# Fitting a nanobody to the strands of a DUF5666 protein

A tyrosine stands out on one strand of our target, a DUF5666 domain-containing protein from Thalassomonas. Side chains from both CDR1 and CDR2 of the starting nanobody gather around its ring.

Target sequence: MLCAISLSSAAMAGSYQYGKVSELITEGDRVTFQLDTANGVDIRDESCNGATLNFVIDFNSKATAQIMYQTALESKRDGINIGVNGAGNCGPGGEFEQVDTIAR

Starting nanobody: QWQLVESGGGLVQAGGSLRLSCTASGFTVSSVNMGWYRQTAGNEREWVALILPSGRAGYADSVKGRFTISRDNAKNTVYLQMNSLKPEDTAVYYCTAMLYDTSTGRYEIYWGQGTPVTVSS

Folding the sequences together gives this model.
């Protein structure tokens, strides 16, 4: 059941990772990527306990998806660290999390 | 406009303790990712600790079990409690906040001016 307040992006406690994009795959209306967090941050939501976390940018549901993709691509290309907040809820394998926010 | 003001740095002997403070203005510390990084001369800044709006925290492996990040929402302040300090912890410590920047149209990581910590052997 939805609250009258905005539910999702501002208040959701999801995972946070800071690191360099190590894998980036474009497929259909989605981009997925992983972060190498060896010298960075890896704070997992309880539902996101898979060995590897894949962040998902869904181009049908986010007005800022193109900017998010560009930021992830810059990290992959140039090796810069980015910060990614997920929206939580990684599904049964704990491996896929929608991106809420990206910062560099 | 927002600000981050660190304090609490200084000289301490190895094995000792120190608490750093970061007081924010212009935004609420419980609403954003807050954290600490450190830097030694000639090196890149190294992540130390982060606390999320949910209250979940994470730590670099080099400080786990010794450092604790916390916040006091009434004072709009984030703390880094540093215990069992080692000479390797000597650095300038920077408070950070992840804030939306209307000029760039994206979230950015913002940094305080830094507070130096020296751990003598």
């Amino acid at each position: 059941m939805l609250c009258a307040i905005s539910l999702s992006s501002a208040a959701m406690a999801g995972s946070y990772q800071y690191g360099k994009v190590s894998e980036l795959i474009t497929e259909g209306d989605r981009v997925t990527f992983q972060l190498d967090t060896a010298n960075g941050v890896d704070i997992r939501d309880e539902s996101c306990n898979g060995a590897t976390l894949n962040f998902v940018i869904d181009f049908n549901s986010k007005a800022t998806a193109q900017i998010m993709y560009q930021t992830a691509l810059e990290s992959k290309r140039d090796g810069i660290n980015i910060g990614v907040n997920g929206a939580g809820n990684c599904g049964p394998g704990g491996e896929f999390e929608q991106v809420d926010t990206i910062a560099r | 406009q927002w600000q981050l003001v660190e304090s609490g740095g200084g000289l301490v002997q190895a094995g000792g303790s120190l608490r750093l403070s970061c007081t924010a203005s212009g935004f609420t510390v419980s609403s954003v990712n807050m954290g600490w990084y450190r830097q030694t001369a000639g090196n890149e800044r190294e992540w130390v600790a982060l606390i999320l709006p949910s209250g979940r925290a994470g730590y670099a492996d080099s400080v786990k079990g010794r450092f604790t990040i916390s916040r006091d929402n009434a004072k709009n302040t984030v703390y880094l409690q540093m215990n069992s300090l080692k000479p390797e912890d000597t650095a300038v410590y920077y408070c950070t906040a992840m804030l939306y920047d209307t000029s760039t149209g994206r979230y950015e990581i913002y940094w305080g001016q830094g507070t130096p910590v020296t751990v003598s052997s």

Every structure and effect here is computed, and none has been confirmed by experiment. Numbering runs sequentially along each chain and follows no antibody scheme.

That tyrosine is target Y16, met by binder N33, L50 and L52. Both leucines also reach target I43, and N33 hydrogen-bonds to target N85. In the binder's framework, Y37 rests on target Y18 and W47 on target G40 and V41. We compare each mutant with the baseline, meaning the best design so far.

## CDR3 along the target's last strand

Consider R106->Q/Y107->R/E108->D. The predicted outcome is a loss of affinity. In the baseline, binder Y107 lies against target T101 and A103, while binder R106 presses on the like-charged target R104 and binder E108 only grazes the surface. The mutant cannot be placed reliably on the target. Losing the aromatic ring may matter, but the edits cannot be separated.

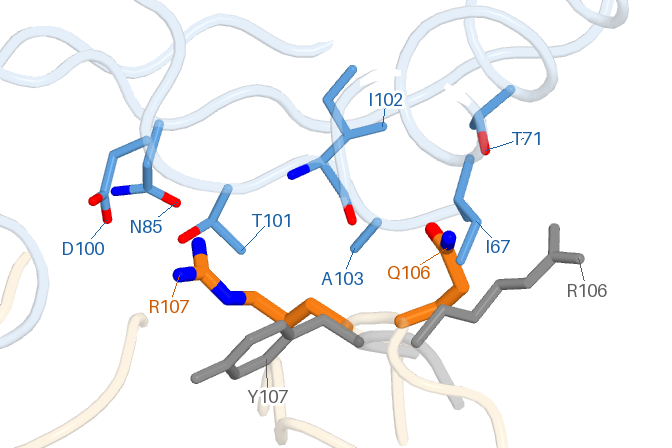
Binder Y107->R and R106->Q are overlaid on the baseline pose near target I67, T101 and A103, with old side chains gray, new ones orange and target residues blue. Throughout, dashed lines are the polar contacts of just the one model drawn; some don't hold up in repeat predictions, and the text doesn't count them.

I109->W is predicted to be unfavorable for binding. Binder I109 sits against target Y18, and with tryptophan no dependable binding arrangement emerges. The indole may be too large for the space.

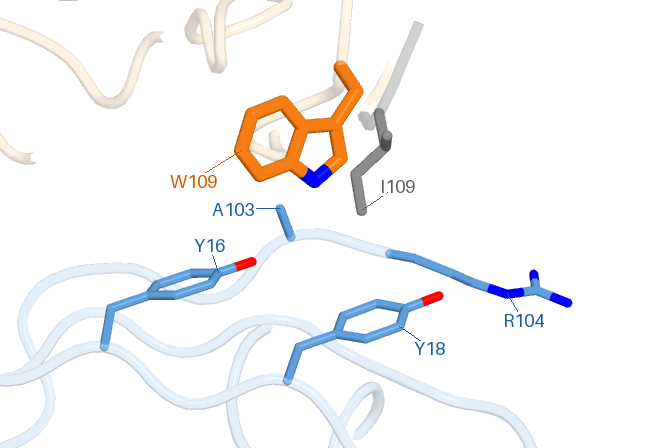
Binder I109->W is shown with target Y16, Y18, A103 and R104.

## The CDR2 and CDR3 sides of the interface

The S54->V mutant is expected to keep about the affinity of the baseline. Binder S54 only brushes target A13, whereas valine settles against it, and binder R56 gains a hydrogen bond to the backbone of target G14. These added contacts bring no clear benefit, and the edit is not kept.

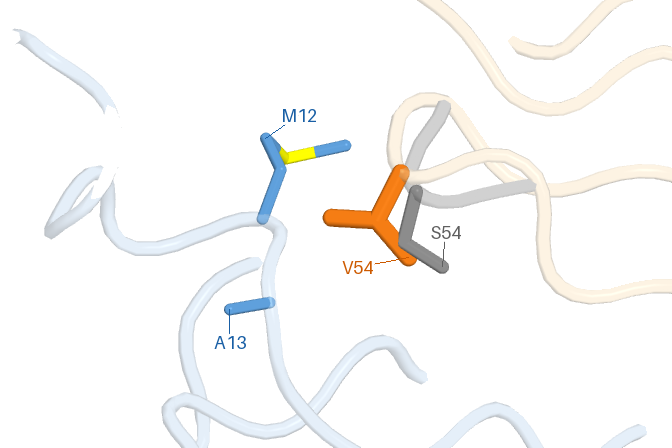
Binder S54->V is shown beside target M12 and A13.

Swapped into the baseline, L50->V/Y107->F/I109->P impairs modelled binding. All three original side chains touch the target's strands, and the mutant's position is uncertain. Proline removes a backbone NH and constrains the loop, making it a plausible suspect, though the shorter valine and the missing tyrosine hydroxyl come with it.

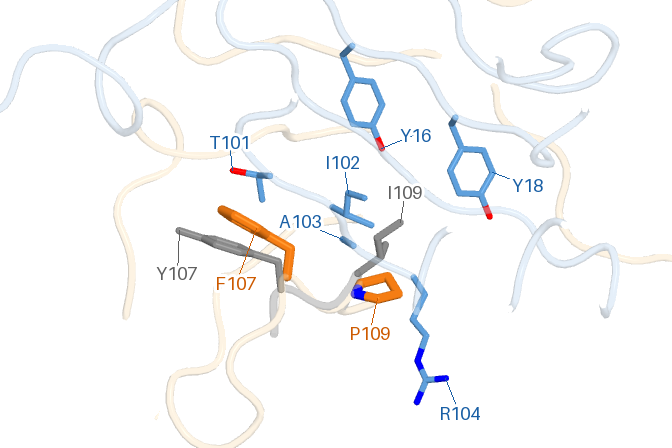
Binder Y107->F and I109->P are overlaid on the baseline pose near target Y18, T101 and A103.

R56->K/G58->Q/R106->S may, by prediction, make the binder less potent than the baseline. Binder R56 lies along target I43 and hydrogen-bonds to the backbone of target R44, while binder G58 skims I43. Glutamine might crowd that spot, but without a trustworthy complex we cannot distinguish this from the loss of either arginine.

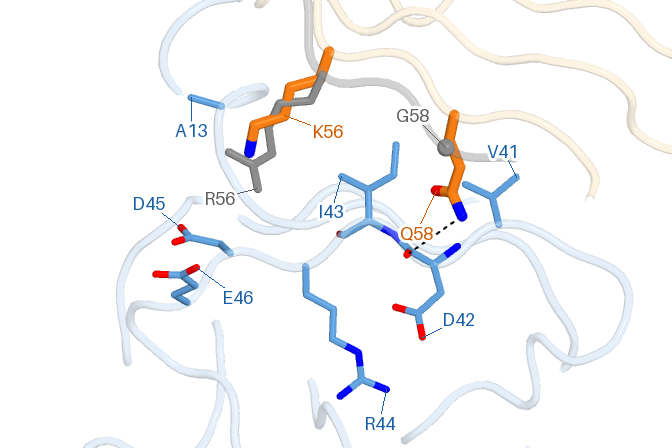
Binder R56->K and G58->Q are shown with target I43, R44 and D45.

The binder with G58->M/M98->F/R106->T is a weaker predicted hit than the baseline. Binder M98, in CDR3, originally contacts target T101 and A103, and the mutant finds no convincing placement. Like the previous mutant, it replaces both G58 and R106, which suggests a shared cause without establishing one.

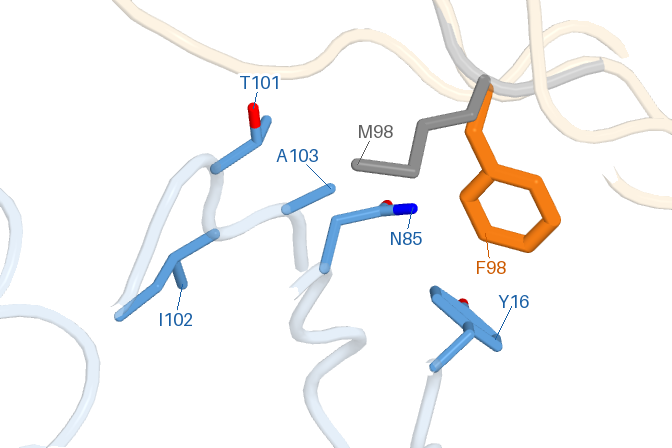
Binder M98->F is overlaid on the baseline pose near target Y16, T101 and A103.

For R56->K/A57->T/S103->I, the prediction is essentially unchanged affinity. Lysine preserves the contact with target I43 and the hydrogen bond to the backbone of target R44. Binder position 57 stays marginal, and position 103 has no lasting contact. Elsewhere, binder E108 gains a salt bridge with target R104. The starting design remains the baseline.

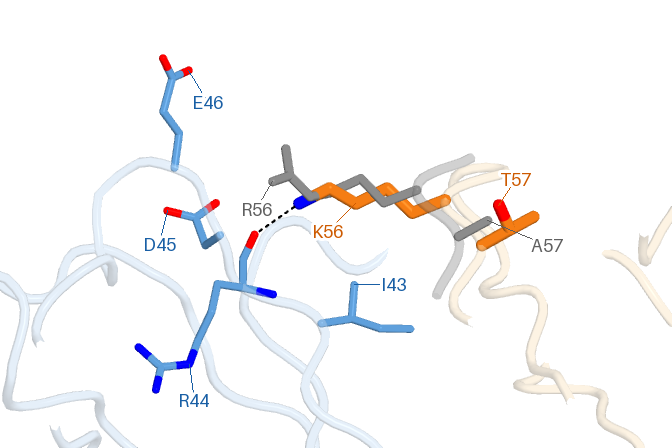
Binder R56->K and A57->T are shown along target I43 to E46.

L50->V alone is computed to be favorable for binding, and it enters the baseline. The shorter side chain keeps target Y16 but gives up I43. Across the interface, binder R106 now reaches target I67, and binder I109 meets target R104. Perhaps a smaller residue lets the nanobody seat differently. The earlier loss with L50->V/Y107->F/I109->P therefore points to the CDR3 edits.

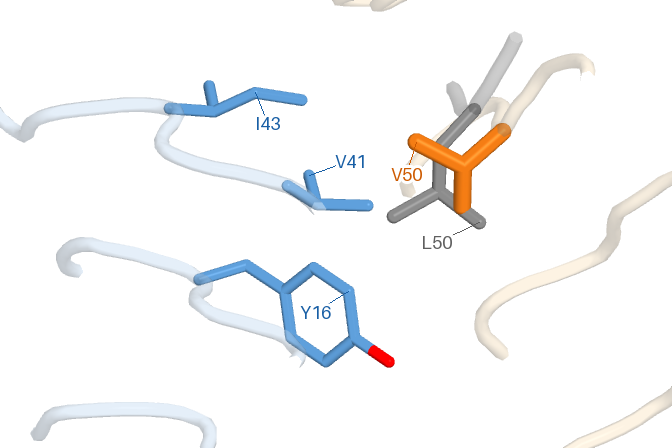
Binder L50->V is shown with target Y16, V41 and I43.

## CDR3 between the strands and the helix

The A57->T/M98->F/T102->S mutant is expected to gain affinity, and all three edits are carried forward. In the V50 baseline, binder M98 touches target T101, I102 and A103. Phenylalanine holds these and extends to target Y16 and G83, where the lack of a glycine side chain may leave room for a flat ring. Binder T57 only grazes target I43, and binder S102 makes no persistent contact.

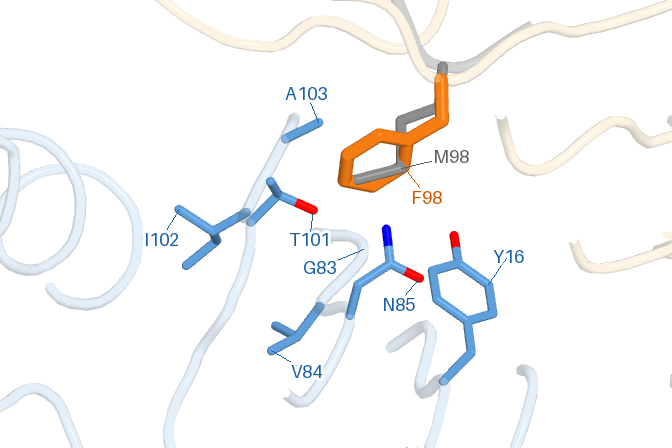
Binder M98->F is shown among target Y16, G83 and T101 to A103.

Introduced into this baseline, P53->S/R106->L/I109->L severely impairs predicted binding. Binder P53 is peripheral, but binder R106 now rests on I67 of the target helix and forms a salt bridge with target E74. Binder I109 combines its contact on target Y18 with a main-chain hydrogen bond to target R104. The mutant has no reliable pose. Leucine cannot supply the salt bridge, although any of the edits could contribute.

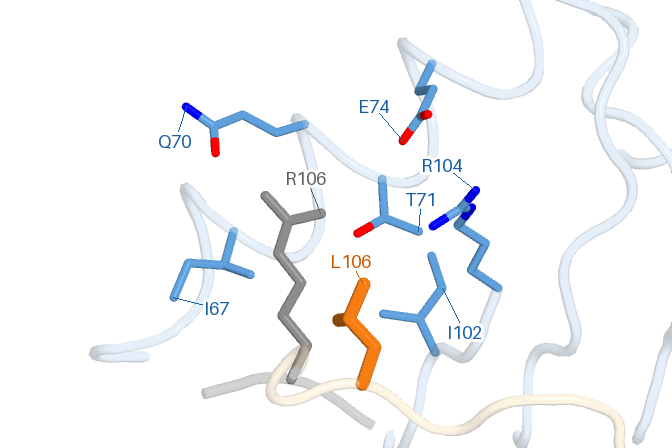
Binder R106->L is shown with target I67, Q70, T71 and E74.

The reversion F98->M may leave the binder less potent, according to the prediction. Methionine retains target T101, I102 and A103 but loses Y16 and G83, and a new contact between binder W47 and target Y18 does not compensate. This single edit isolates a contribution from F98, which stays. It also suggests that phenylalanine was not the trouble in G58->M/M98->F/R106->T, though that background differed.

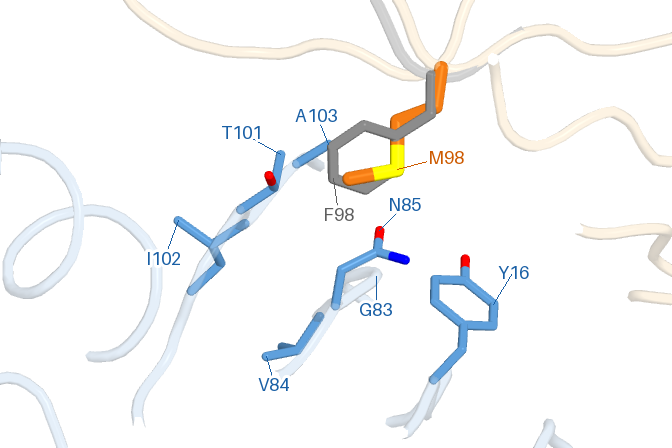
Binder F98->M is shown among target Y16, G83 and T101 to A103.

With R106->V, the binder is a weaker modelled hit than the baseline. Valine hardly reaches target I67 and cannot pair with target E74. Arginine's length and charge both seem suited to the helix.

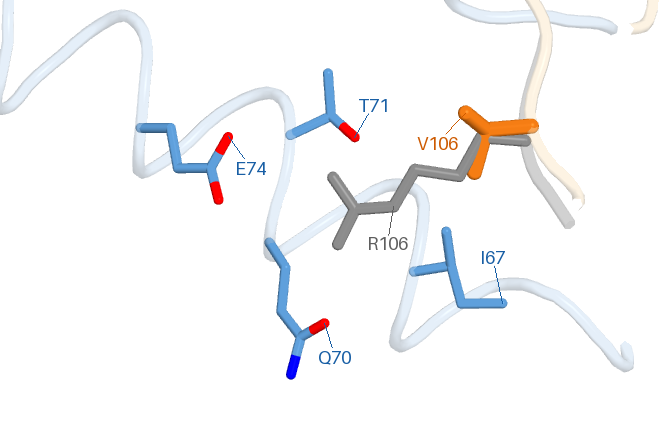
Binder R106->V is shown facing target I67, Q70, T71 and E74.

Take S30->K/R56->N/I109->R. The predicted outcome is a large loss of affinity. Binder S30 has no stable contact, whereas binder R56 and I109 both hydrogen-bond to the target backbone. No credible complex forms in the model, so we can only infer that asparagine is too short or that arginine fits poorly beside target Y18 and the positive R104.

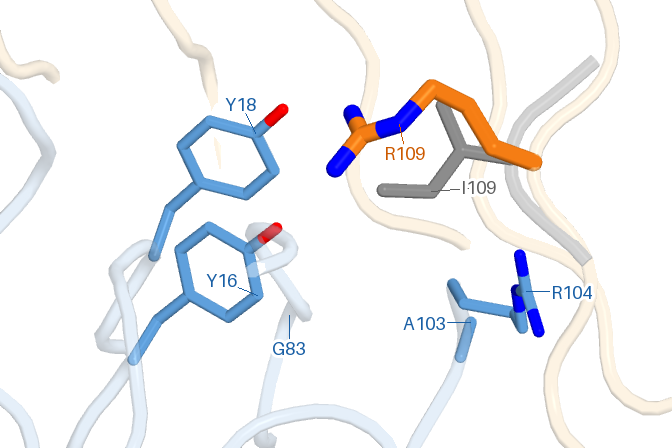
Binder I109->R is overlaid on the baseline pose near target Y18 and R104.

I109->W, in the present baseline, is predicted to be strongly unfavorable. Isoleucine offers a compact contact with target Y18, and tryptophan again leaves the placement unresolved. Its bulk may push the binder's main chain away from target R104.

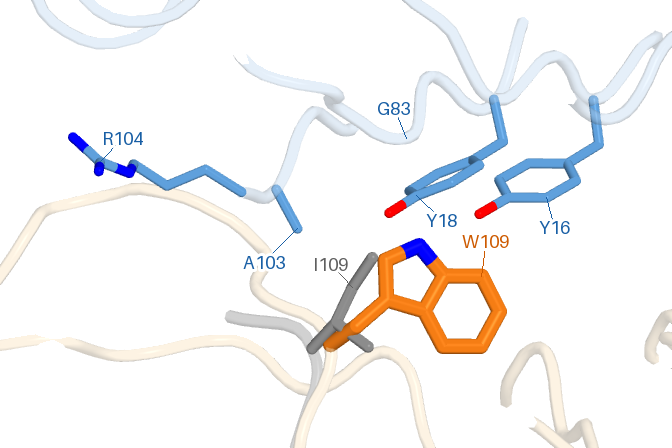
Binder I109->W is overlaid on the baseline pose near target Y16, Y18 and R104.

## CDR2 and the target's loops

The L52->F mutant is expected to lose a great deal of affinity. Binder L52 nestles against target Y16 and I43, and the phenylalanine mutant cannot be positioned with confidence. A rigid ring probably fits poorly here, even though it is also hydrophobic.

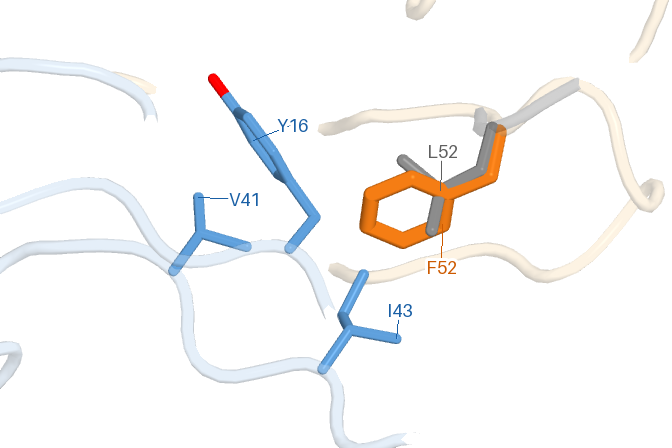
Binder L52->F is overlaid on the baseline pose near target Y16, V41 and I43.

Swapped into the baseline, S54->D greatly boosts predicted binding and is kept. Serine only brushes target A10, and aspartate only brushes target A13. Binder V50 gains a contact with target V41, but the contacts do not explain so large an effect.

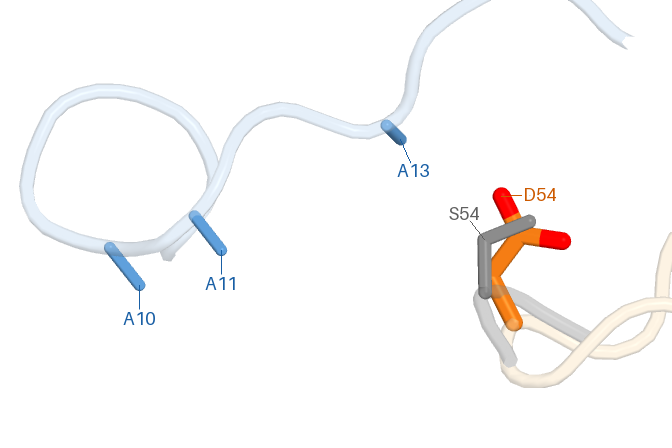
Binder S54->D is shown beside target A10, A11 and A13.

R56->K alone may render the binder far less potent, as modelled. Arginine hydrogen-bonds to the backbones of target G14 and R44. Lysine keeps target I43 and gains a salt bridge with target D45, but loses both backbone bonds. The branched guanidinium probably bridges the loops better than a single amine can. Where lysine was tolerated earlier, alongside other edits, the bond to R44 survived.

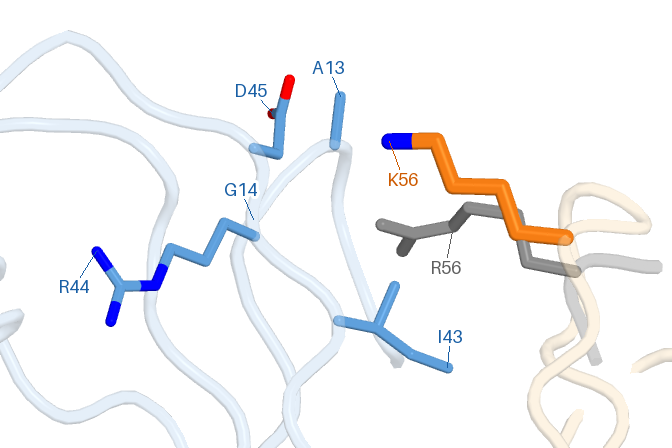
Binder R56->K is shown with target G14, I43, R44 and D45.

## The whole interface

The best design carries L50->V/S54->D/A57->T/M98->F/T102->S. It is predicted to bind far better than the start, with a confidently modelled interface.

Final nanobody: QWQLVESGGGLVQAGGSLRLSCTASGFTVSSVNMGWYRQTAGNEREWVAVILPDGRTGYADSVKGRFTISRDNAKNTVYLQMNSLKPEDTAVYYCTAFLYDSSTGRYEIYWGQGTPVTVSS

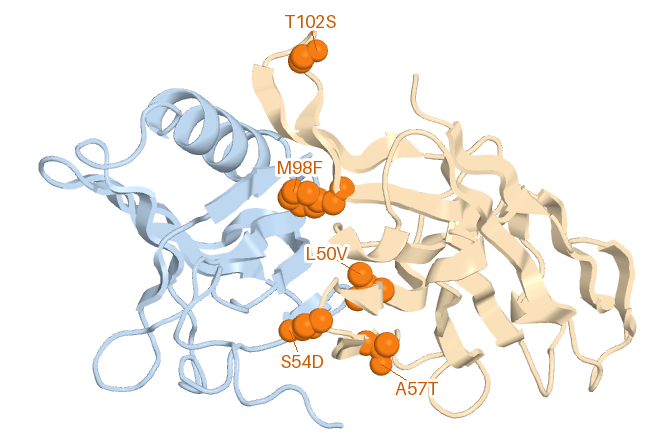
The final complex shows the target in pale blue and the binder in pale orange, with side chains that differ from the start as orange spheres.

The predictions favor closely sized hydrophobic side chains over the target's strands. Binder F98 spreads a ring across target Y16, G83 and T101 to A103, while the binder does best with a small valine at 50, leucine at 52 and isoleucine at 109. Binder N33, Y37, W47 and Y107 complete this surface, though none is tested alone.

At the edges, the predictions favor two binder arginines: R56 for the backbone of target G14 and R44, and R106 for target I67 and E74. They also favor aspartate at binder 54, for reasons that remain unclear. They argue against phenylalanine at binder 52, tryptophan at 109, a short uncharged residue at 106, and trading the backbone hydrogen bonds of R56 for a salt bridge.